Mutating an antibody Fv against a Streptomyces peptidase inhibitor

The antibody covers a patch of strands and loops on a peptidase inhibitor from Streptomyces, a surface where basic side chains lie among glycines, small polar residues and a few hydrophobic ones. All structures and binding effects described here are computed, and none is measured.

Target: MRRSLTTLAMLSATGLAAVGLAPSASAAPKAAPNCPTTYFCIYSGKDYTGWRCMWATPAIPDTIGCGFIRSGLNVASAANSTSNTKTIYTGKSYEGRIGSVKNGTAGNLAGNYQIRSFR

Starting antibody: VH: QVQLQQSGPRLVRPSQTLSLTCAISGDSVSNDDYTWSWIRQSPSRGLEWLGRTYYEDGWSNDYAVSVKSRITVNPDTSRNQFTLQLNSVTPEDTALYYCARLPDPLNGNLGAFDYWGQGTLVTVSS VL: QSALTQPASVSGSPGQSITISCTGTSSDIGYLDIVSWYQQHPDKAPKVLLYEVNKRPSGVSSRFSGSKSGNTASLTISGLQAEDQADYHCSSLARSSPGVFGGGTKLTVL

Predicted complex (target, then binder):
Amino acid sequence: MRRSLTTLAMLSATGLAAVGLAPSASAAPKAAPNCPTTYFCIYSGKDYTGWRCMWATPAIPDTIGCGFIRSGLNVASAANSTSNTKTIYTGKSYEGRIGSVKNGTAGNLAGNYQIRSFR
Amino acid sequence: QVQLQQSGPRLVRPSQTLSLTCAISGDSVSNDDYTWSWIRQSPSRGLEWLGRTYYEDGWSNDYAVSVKSRITVNPDTSRNQFTLQLNSVTPEDTALYYCARLPDPLNGNLGAFDYWGQGTLVTVSS
Amino acid sequence: QSALTQPASVSGSPGQSITISCTGTSSDIGYLDIVSWYQQHPDKAPKVLLYEVNKRPSGVSSRFSGSKSGNTASLTISGLQAEDQADYHCSSLARSSPGVFGGGTKLTVL
């Protein structure tokens, strides 16, 4: 809601003018300082701290490639610097929907769990 | 203040379609912080989640396995409501039906059904 | 039947503590720490009492507390009061559903 409108306004900004059409100001905004544009980021600590894993791939059916996920740590925060909403799941292969992280937004996750897939 | 107001027939014949509507005030059915569910309650089975609709770069649905072949949950953004259709009902579908909102578990949201409709007792008589 | 098992009824006297259990499987209660409790008075819709096992929404008394061990979650009501007489339902996120529920427990305050 609020974030969706803000995200649309922010797309008129930053860095990727060569993104086919728009001046460099049309790049998607970062959702957190340490989550580069075009990436979806998950963190083992709250407020985008601790270990980080990030992907530019639109959908990941199993996050086991992320080191802190392999180590058994939960995800405490997430940031979506991509242009699309990301749906996050506690299970592999898009099982156990938690909710969605809107493009251009970030936040702390409720509960104690891992994100094992997203799309 | 969010309120969910239900409407629909209370008597349905076997083999027909049960249809209910949940009107939302104080929030939008297209608010992508939430999902919009139908839950029913009977003495023999207690509360039972049936299905939901939600906006997530387009509309999506999830349905309980037990009713997946018979259920449809649709949003209506122009009226700010969502509906339940349950086809081919039997007396086992007799229950008190609720609509309910489920916040996504991000940014301090509960992850529990926080607002419920008033309930609609639907009787399927054979 | 219901996916989670609760006792059908419990009772207690004012001032006492009571505990209501909710037992499931590794696919629901044992899956994650996303377990909720609802209070339901007669002819009323359920109301969130606890979420994420033991967290209270704003306005819910600290007399209500929750815990989980393995595949069993528990709701404890301390300092029992007459207005606590109601039905109580547990719920869990499951691998296959955003909410599987217990059969409900009727609490009688004697």

H: and L: mark the antibody's heavy and light chains, and residues without a prefix belong to the target. Numbering is sequential along each chain. Each mutant is made from and compared with the reference, the best design so far.

1. What does L:Ile34→Leu do in CDR-L1, where the isoleucine rests against Tyr113? The modelled interaction is essentially unchanged, so the starting antibody remains the reference. Leucine reaches Ala110 and Gly111 as well as Tyr113, but H:Asp57 and H:Leu106 lose contacts, which may offset the gain.

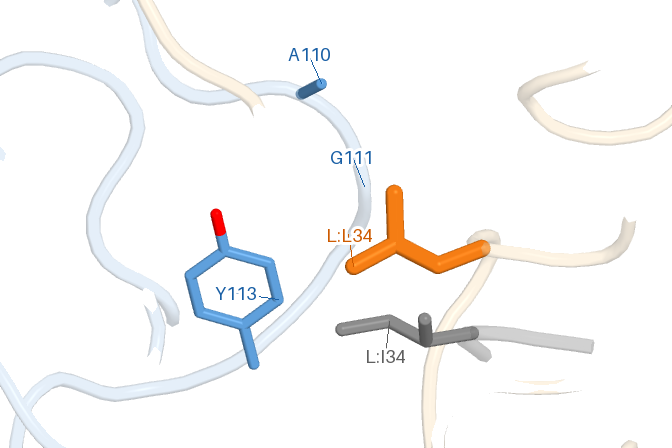
L:Ile34→Leu beside Ala110, Gly111 and Tyr113, with the old side chain gray, the new one orange and target residues blue. Dashes in these pictures mark polar contacts in a single prediction; the text counts only contacts that most of the models share.

2. What if L:Ile34→Leu comes with H:Glu56→Asp and H:Gly58→Arg in CDR-H2? The glutamate touches Thr87 and Ser100 and forms a salt bridge with Arg97, while the glycine has no lasting contact. The modelled interface improves greatly, and all three mutations are kept. Aspartate retains the salt bridge and a hydrogen bond to Thr87 and adds one to Ser100, while H:Arg58 lies near the like-charged Arg119. The shorter acid may fit better, though this mutant alone cannot assign the credit.

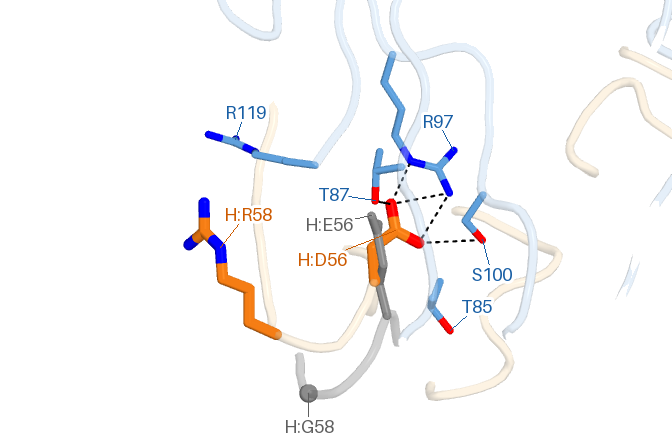
H:Glu56→Asp and H:Gly58→Arg with Thr85, Thr87, Arg97, Ser100 and Arg119.

3. How do H:Arg52→Glu, H:Asp57→Thr and L:Arg95→Asn fare together? H:Arg52 sits close to Arg97, H:Asp57 hydrogen-bonds to the Thr85 backbone, and L:Arg95 in CDR-L3 grazes Thr90, Gly91 and Gly96. The modelled interaction gets much weaker, and the set is dropped. The antibody can no longer be placed reliably on the target, so no contacts explain the result.

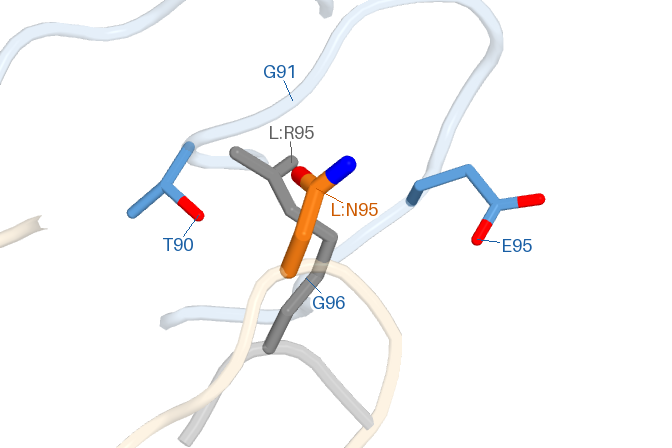
L:Arg95→Asn near Thr90, Gly91, Glu95 and Gly96.

4. What follows from the single reversal H:Asp56→Glu, at the acid linking Thr87, Ser100 and Arg97? The modelled interface deteriorates, so aspartate stays. Glutamate still pairs with Arg97 and bonds to Thr87, but lacks the hydrogen bond to Ser100. With the charge unchanged, the extra methylene probably puts the carboxylate in a less suitable place.

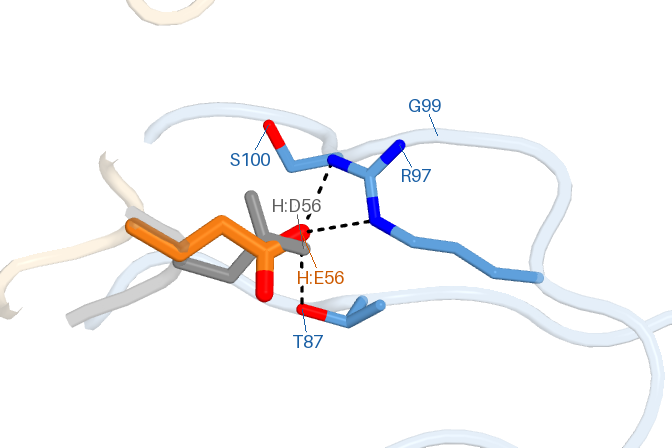
H:Asp56→Glu among Thr87, Arg97, Gly99 and Ser100.

5. What is the effect of H:Ser60→Asp, at a CDR-H2 serine with no regular partner on the target? The modelled interaction gets stronger, and this mutant becomes the reference. The aspartate forms a salt bridge with Arg119, the likely source of the gain. It may also ease the repulsion between Arg119 and H:Arg58.

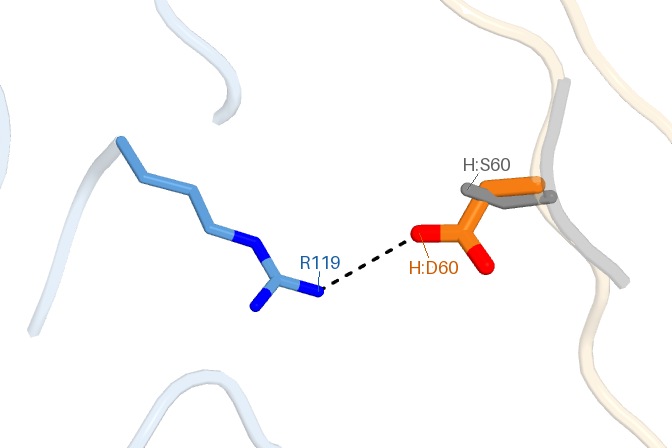
H:Ser60→Asp beside Arg119.

6. How does CDR-H3 respond to H:Asn107→Asp? The asparagine lies against Gly107 and hydrogen-bonds to the backbones of Ala106 and Asn108. The result is a weaker modelled interaction, and asparagine is retained. Aspartate holds on to Gly107 and Asn108 but loses the bond to Ala106, plausibly because a carboxylate cannot donate a hydrogen bond as an amide can.

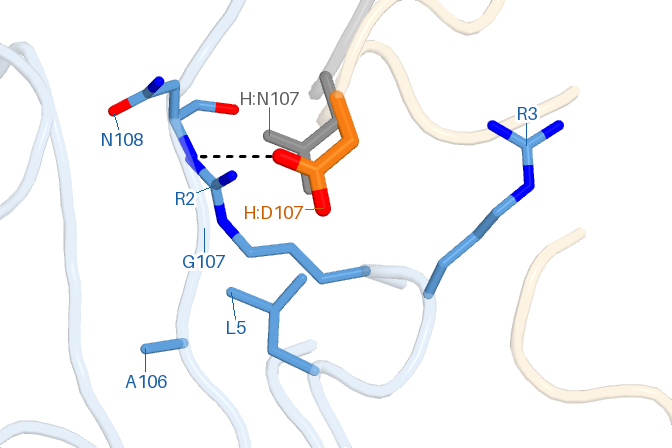
H:Asn107→Asp with Ala106, Gly107 and Asn108.

7. What happens with H:Asp56→Arg, replacing the acid that bonds to Thr87 and Ser100 and pairs with Arg97? The modelled interface deteriorates sharply, and the reference stands. Arginine bonds to Ser100 and touches Thr85, but leaves Thr87, and the bridge from H:Asp60 to Arg119 also disappears. Turning an attraction to Arg97 into a repulsion is probably the main cost.

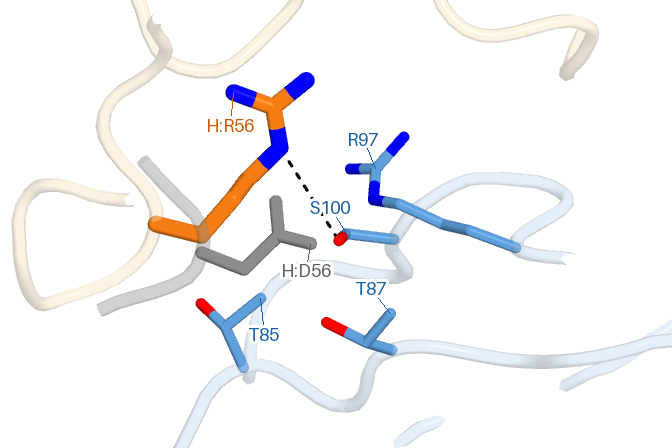
H:Asp56→Arg among Thr85, Thr87, Arg97 and Ser100.

8. What comes of L:Leu32→Phe, at a CDR-L1 leucine that leans on Tyr113? The modelled interaction gets much stronger, making this the new reference. Phenylalanine contacts both Thr90 and Tyr113, and its backbone bonds to that of Asn112. Elsewhere, H:Arg52 gains a hydrogen bond to the Arg97 backbone and L:Arg95 settles against Gly91. The broad ring seems to fill this area better and may help seat the neighboring loops.

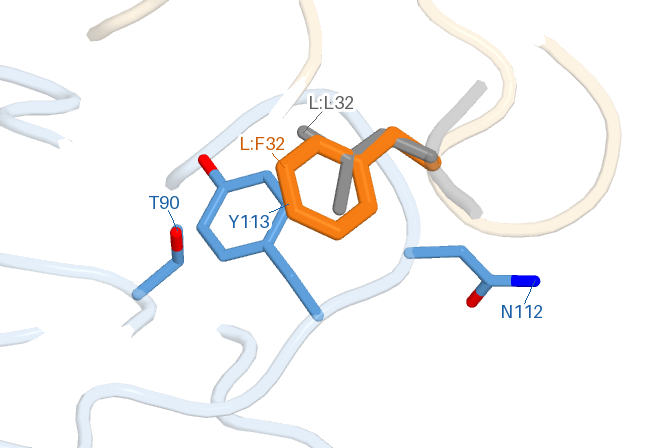
L:Leu32→Phe with Thr90, Asn112 and Tyr113.

9. How does L:Leu34→Thr play out where leucine covers Ala110 and Gly111? The modelled interface deteriorates markedly, so leucine remains. Threonine touches Tyr113 instead, L:Phe32 loses its backbone bond to Asn112, and L:Leu93 leaves Ile98. The original isoleucine also touches only Tyr113 yet matches leucine in mutant 1, so threonine's polarity and smaller size are the likelier causes.

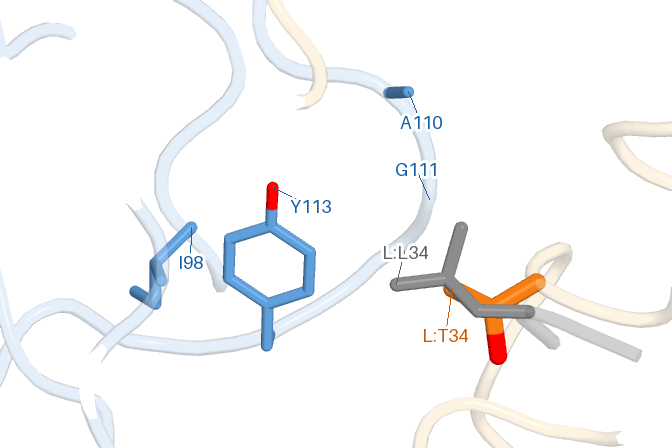
L:Leu34→Thr near Ile98, Ala110, Gly111 and Tyr113.

10. What does H:Pro105→Tyr do in CDR-H3? The proline sits against Ile98 and shares a backbone hydrogen bond with Ala110. The modelled interaction weakens, and the mutation is discarded. Tyrosine keeps these contacts and adds a backbone bond to Ile98, but H:Arg52, H:Asn107 and L:Leu93 all lose contacts. The compact, rigid proline may hold the loop in a shape that suits its neighbors.

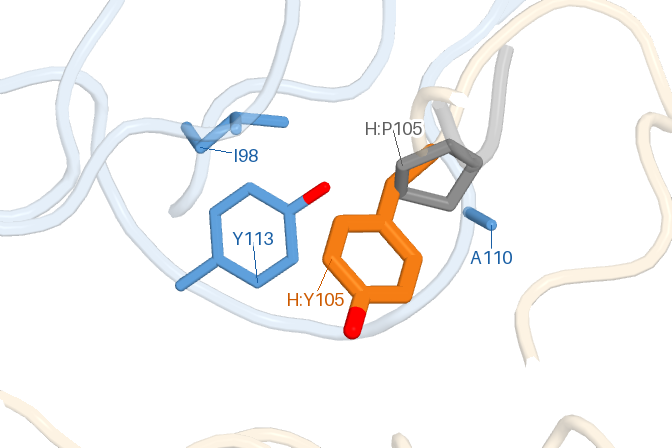
H:Pro105→Tyr beside Ile98, Ala110 and Tyr113.

11. What about combining H:Asp56→Glu, L:Phe32→Leu and L:Asp33→Gly? H:Asp56 engages Thr87, Arg97 and Ser100, L:Phe32 spans Thr90 and Tyr113, and L:Asp33 hydrogen-bonds to Asn112. A far weaker modelled interaction follows, and none is kept. Glutamate loses the hydrogen bond to Ser100, leucine misses Thr90, and glycine only brushes Asn112. The first two substitutions are each unfavorable judging by mutants 4 and 8, so the glycine need not be to blame.

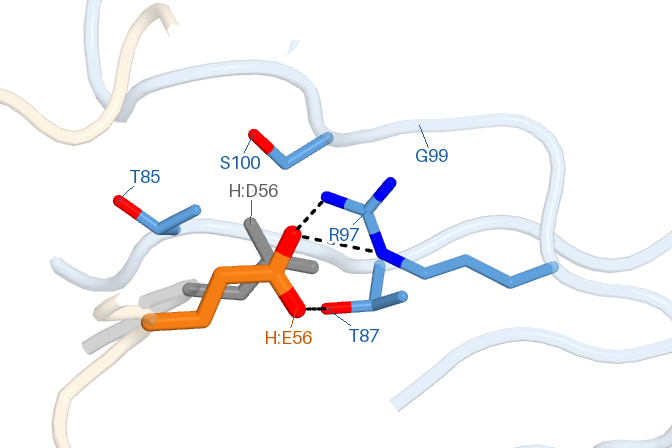
H:Asp56→Glu with Thr85, Thr87, Arg97, Gly99 and Ser100.

12. Where do H:Tyr54→His, H:Asp104→Gly and L:Tyr31→Asn lead? H:Tyr54 lies against Arg97, H:Asp104 in CDR-H3 pairs with that arginine and bonds to the Ser100 backbone, and L:Tyr31 skims Asn112. The modelled interface deteriorates severely, leaving the reference in place. Histidine hydrogen-bonds to Arg97, but the glycine and asparagine make no stable contact. The antibody shifts, with H:Asp60 reaching Arg97 and H:Asp56 leaving Thr87. Losing the H:Asp104 salt bridge is a plausible cause, though it is not tested alone.

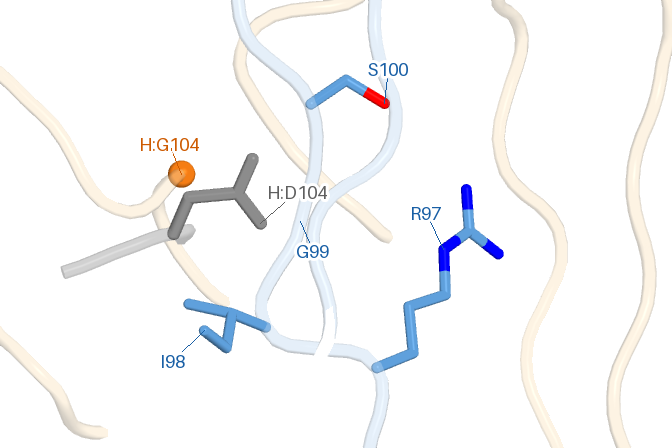
H:Asp104→Gly beside Arg97, Ile98, Gly99 and Ser100.

13. What results from L:Asp33→His, at the CDR-L1 aspartate that hydrogen-bonds to Asn112? The modelled interaction stays about level, and the reference is unchanged. Histidine makes only glancing contact with Gly111 and Asn112, which suggests that the lost bond contributes little overall.

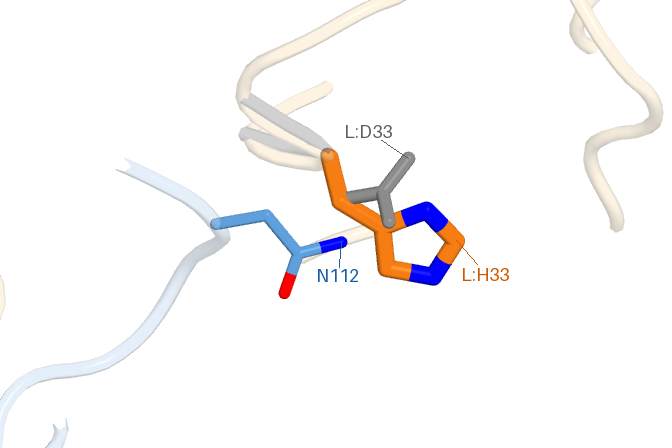
L:Asp33→His next to Asn112.

14. How does H:Tyr54→Leu fare, given that this CDR-H2 ring rests on Arg97? The modelled interaction becomes much weaker, so tyrosine stays. Leucine still touches Arg97, but H:Arg52 loses its bond to that residue's backbone, and H:Asp32 and H:Asp56 lose contacts with Ser100. A flat aromatic ring probably supports the arginine better than a branched aliphatic chain does.

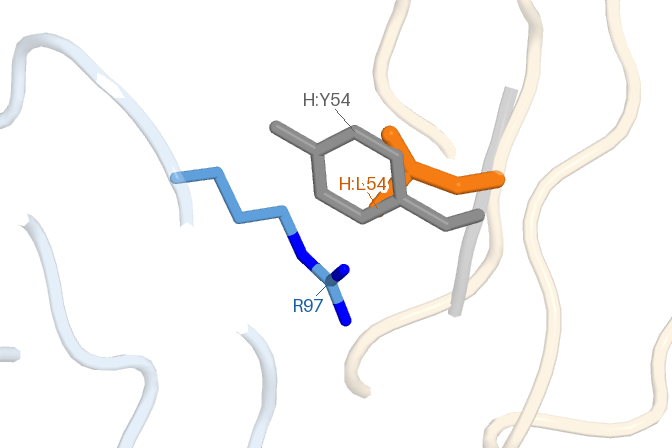
H:Tyr54→Leu next to Arg97.

15. What does L:Leu34→Phe do at the leucine lying over Ala110 and Gly111? The modelled interface deteriorates greatly, and leucine is kept. Phenylalanine touches the same residues plus Tyr113, so the contacts do not explain the loss. The ring may be too bulky or rigid for a site that accepts leucine and isoleucine.

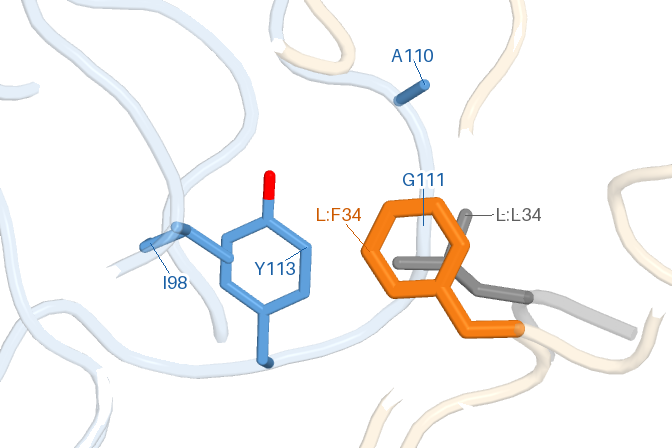
L:Leu34→Phe near Ile98, Ala110, Gly111 and Tyr113.

The best design overall is mutant 8, which carries H:Glu56→Asp, H:Gly58→Arg, H:Ser60→Asp, L:Leu32→Phe and L:Ile34→Leu. Its interface is predicted with confidence, and its modelled interaction is much stronger than that of the starting antibody.

Final antibody: VH: QVQLQQSGPRLVRPSQTLSLTCAISGDSVSNDDYTWSWIRQSPSRGLEWLGRTYYDDRWDNDYAVSVKSRITVNPDTSRNQFTLQLNSVTPEDTALYYCARLPDPLNGNLGAFDYWGQGTLVTVSS VL: QSALTQPASVSGSPGQSITISCTGTSSDIGYFDLVSWYQQHPDKAPKVLLYEVNKRPSGVSSRFSGSKSGNTASLTISGLQAEDQADYHCSSLARSSPGVFGGGTKLTVL

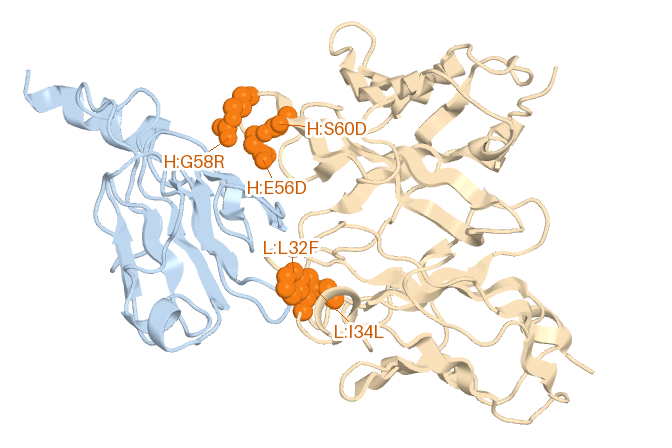
The whole final complex, with the target pale blue, the antibody pale orange and side chains that differ from the start as orange spheres.

What does this target want from a binder? The predictions favor acids facing its basic residues: H:Asp56 and H:Asp104 at Arg97, and H:Asp60 at Arg119. H:Asp32 and H:Asp33 likewise pair with Lys102, though neither is varied. At H:56 they prefer the short aspartate to glutamate and strongly disfavor arginine. They also favor aromatic rings over leucine at H:54, against Arg97, and at L:32, against Thr90 and Tyr113.

Along the target's backbone from Ala106 to Gly111, the predictions favor an amide at H:107, proline at H:105 and a medium-sized aliphatic side chain at L:34. The substitutions to avoid there are aspartate at H:107, tyrosine at H:105, and threonine or phenylalanine at L:34, while nearby L:33 accepts either aspartate or histidine.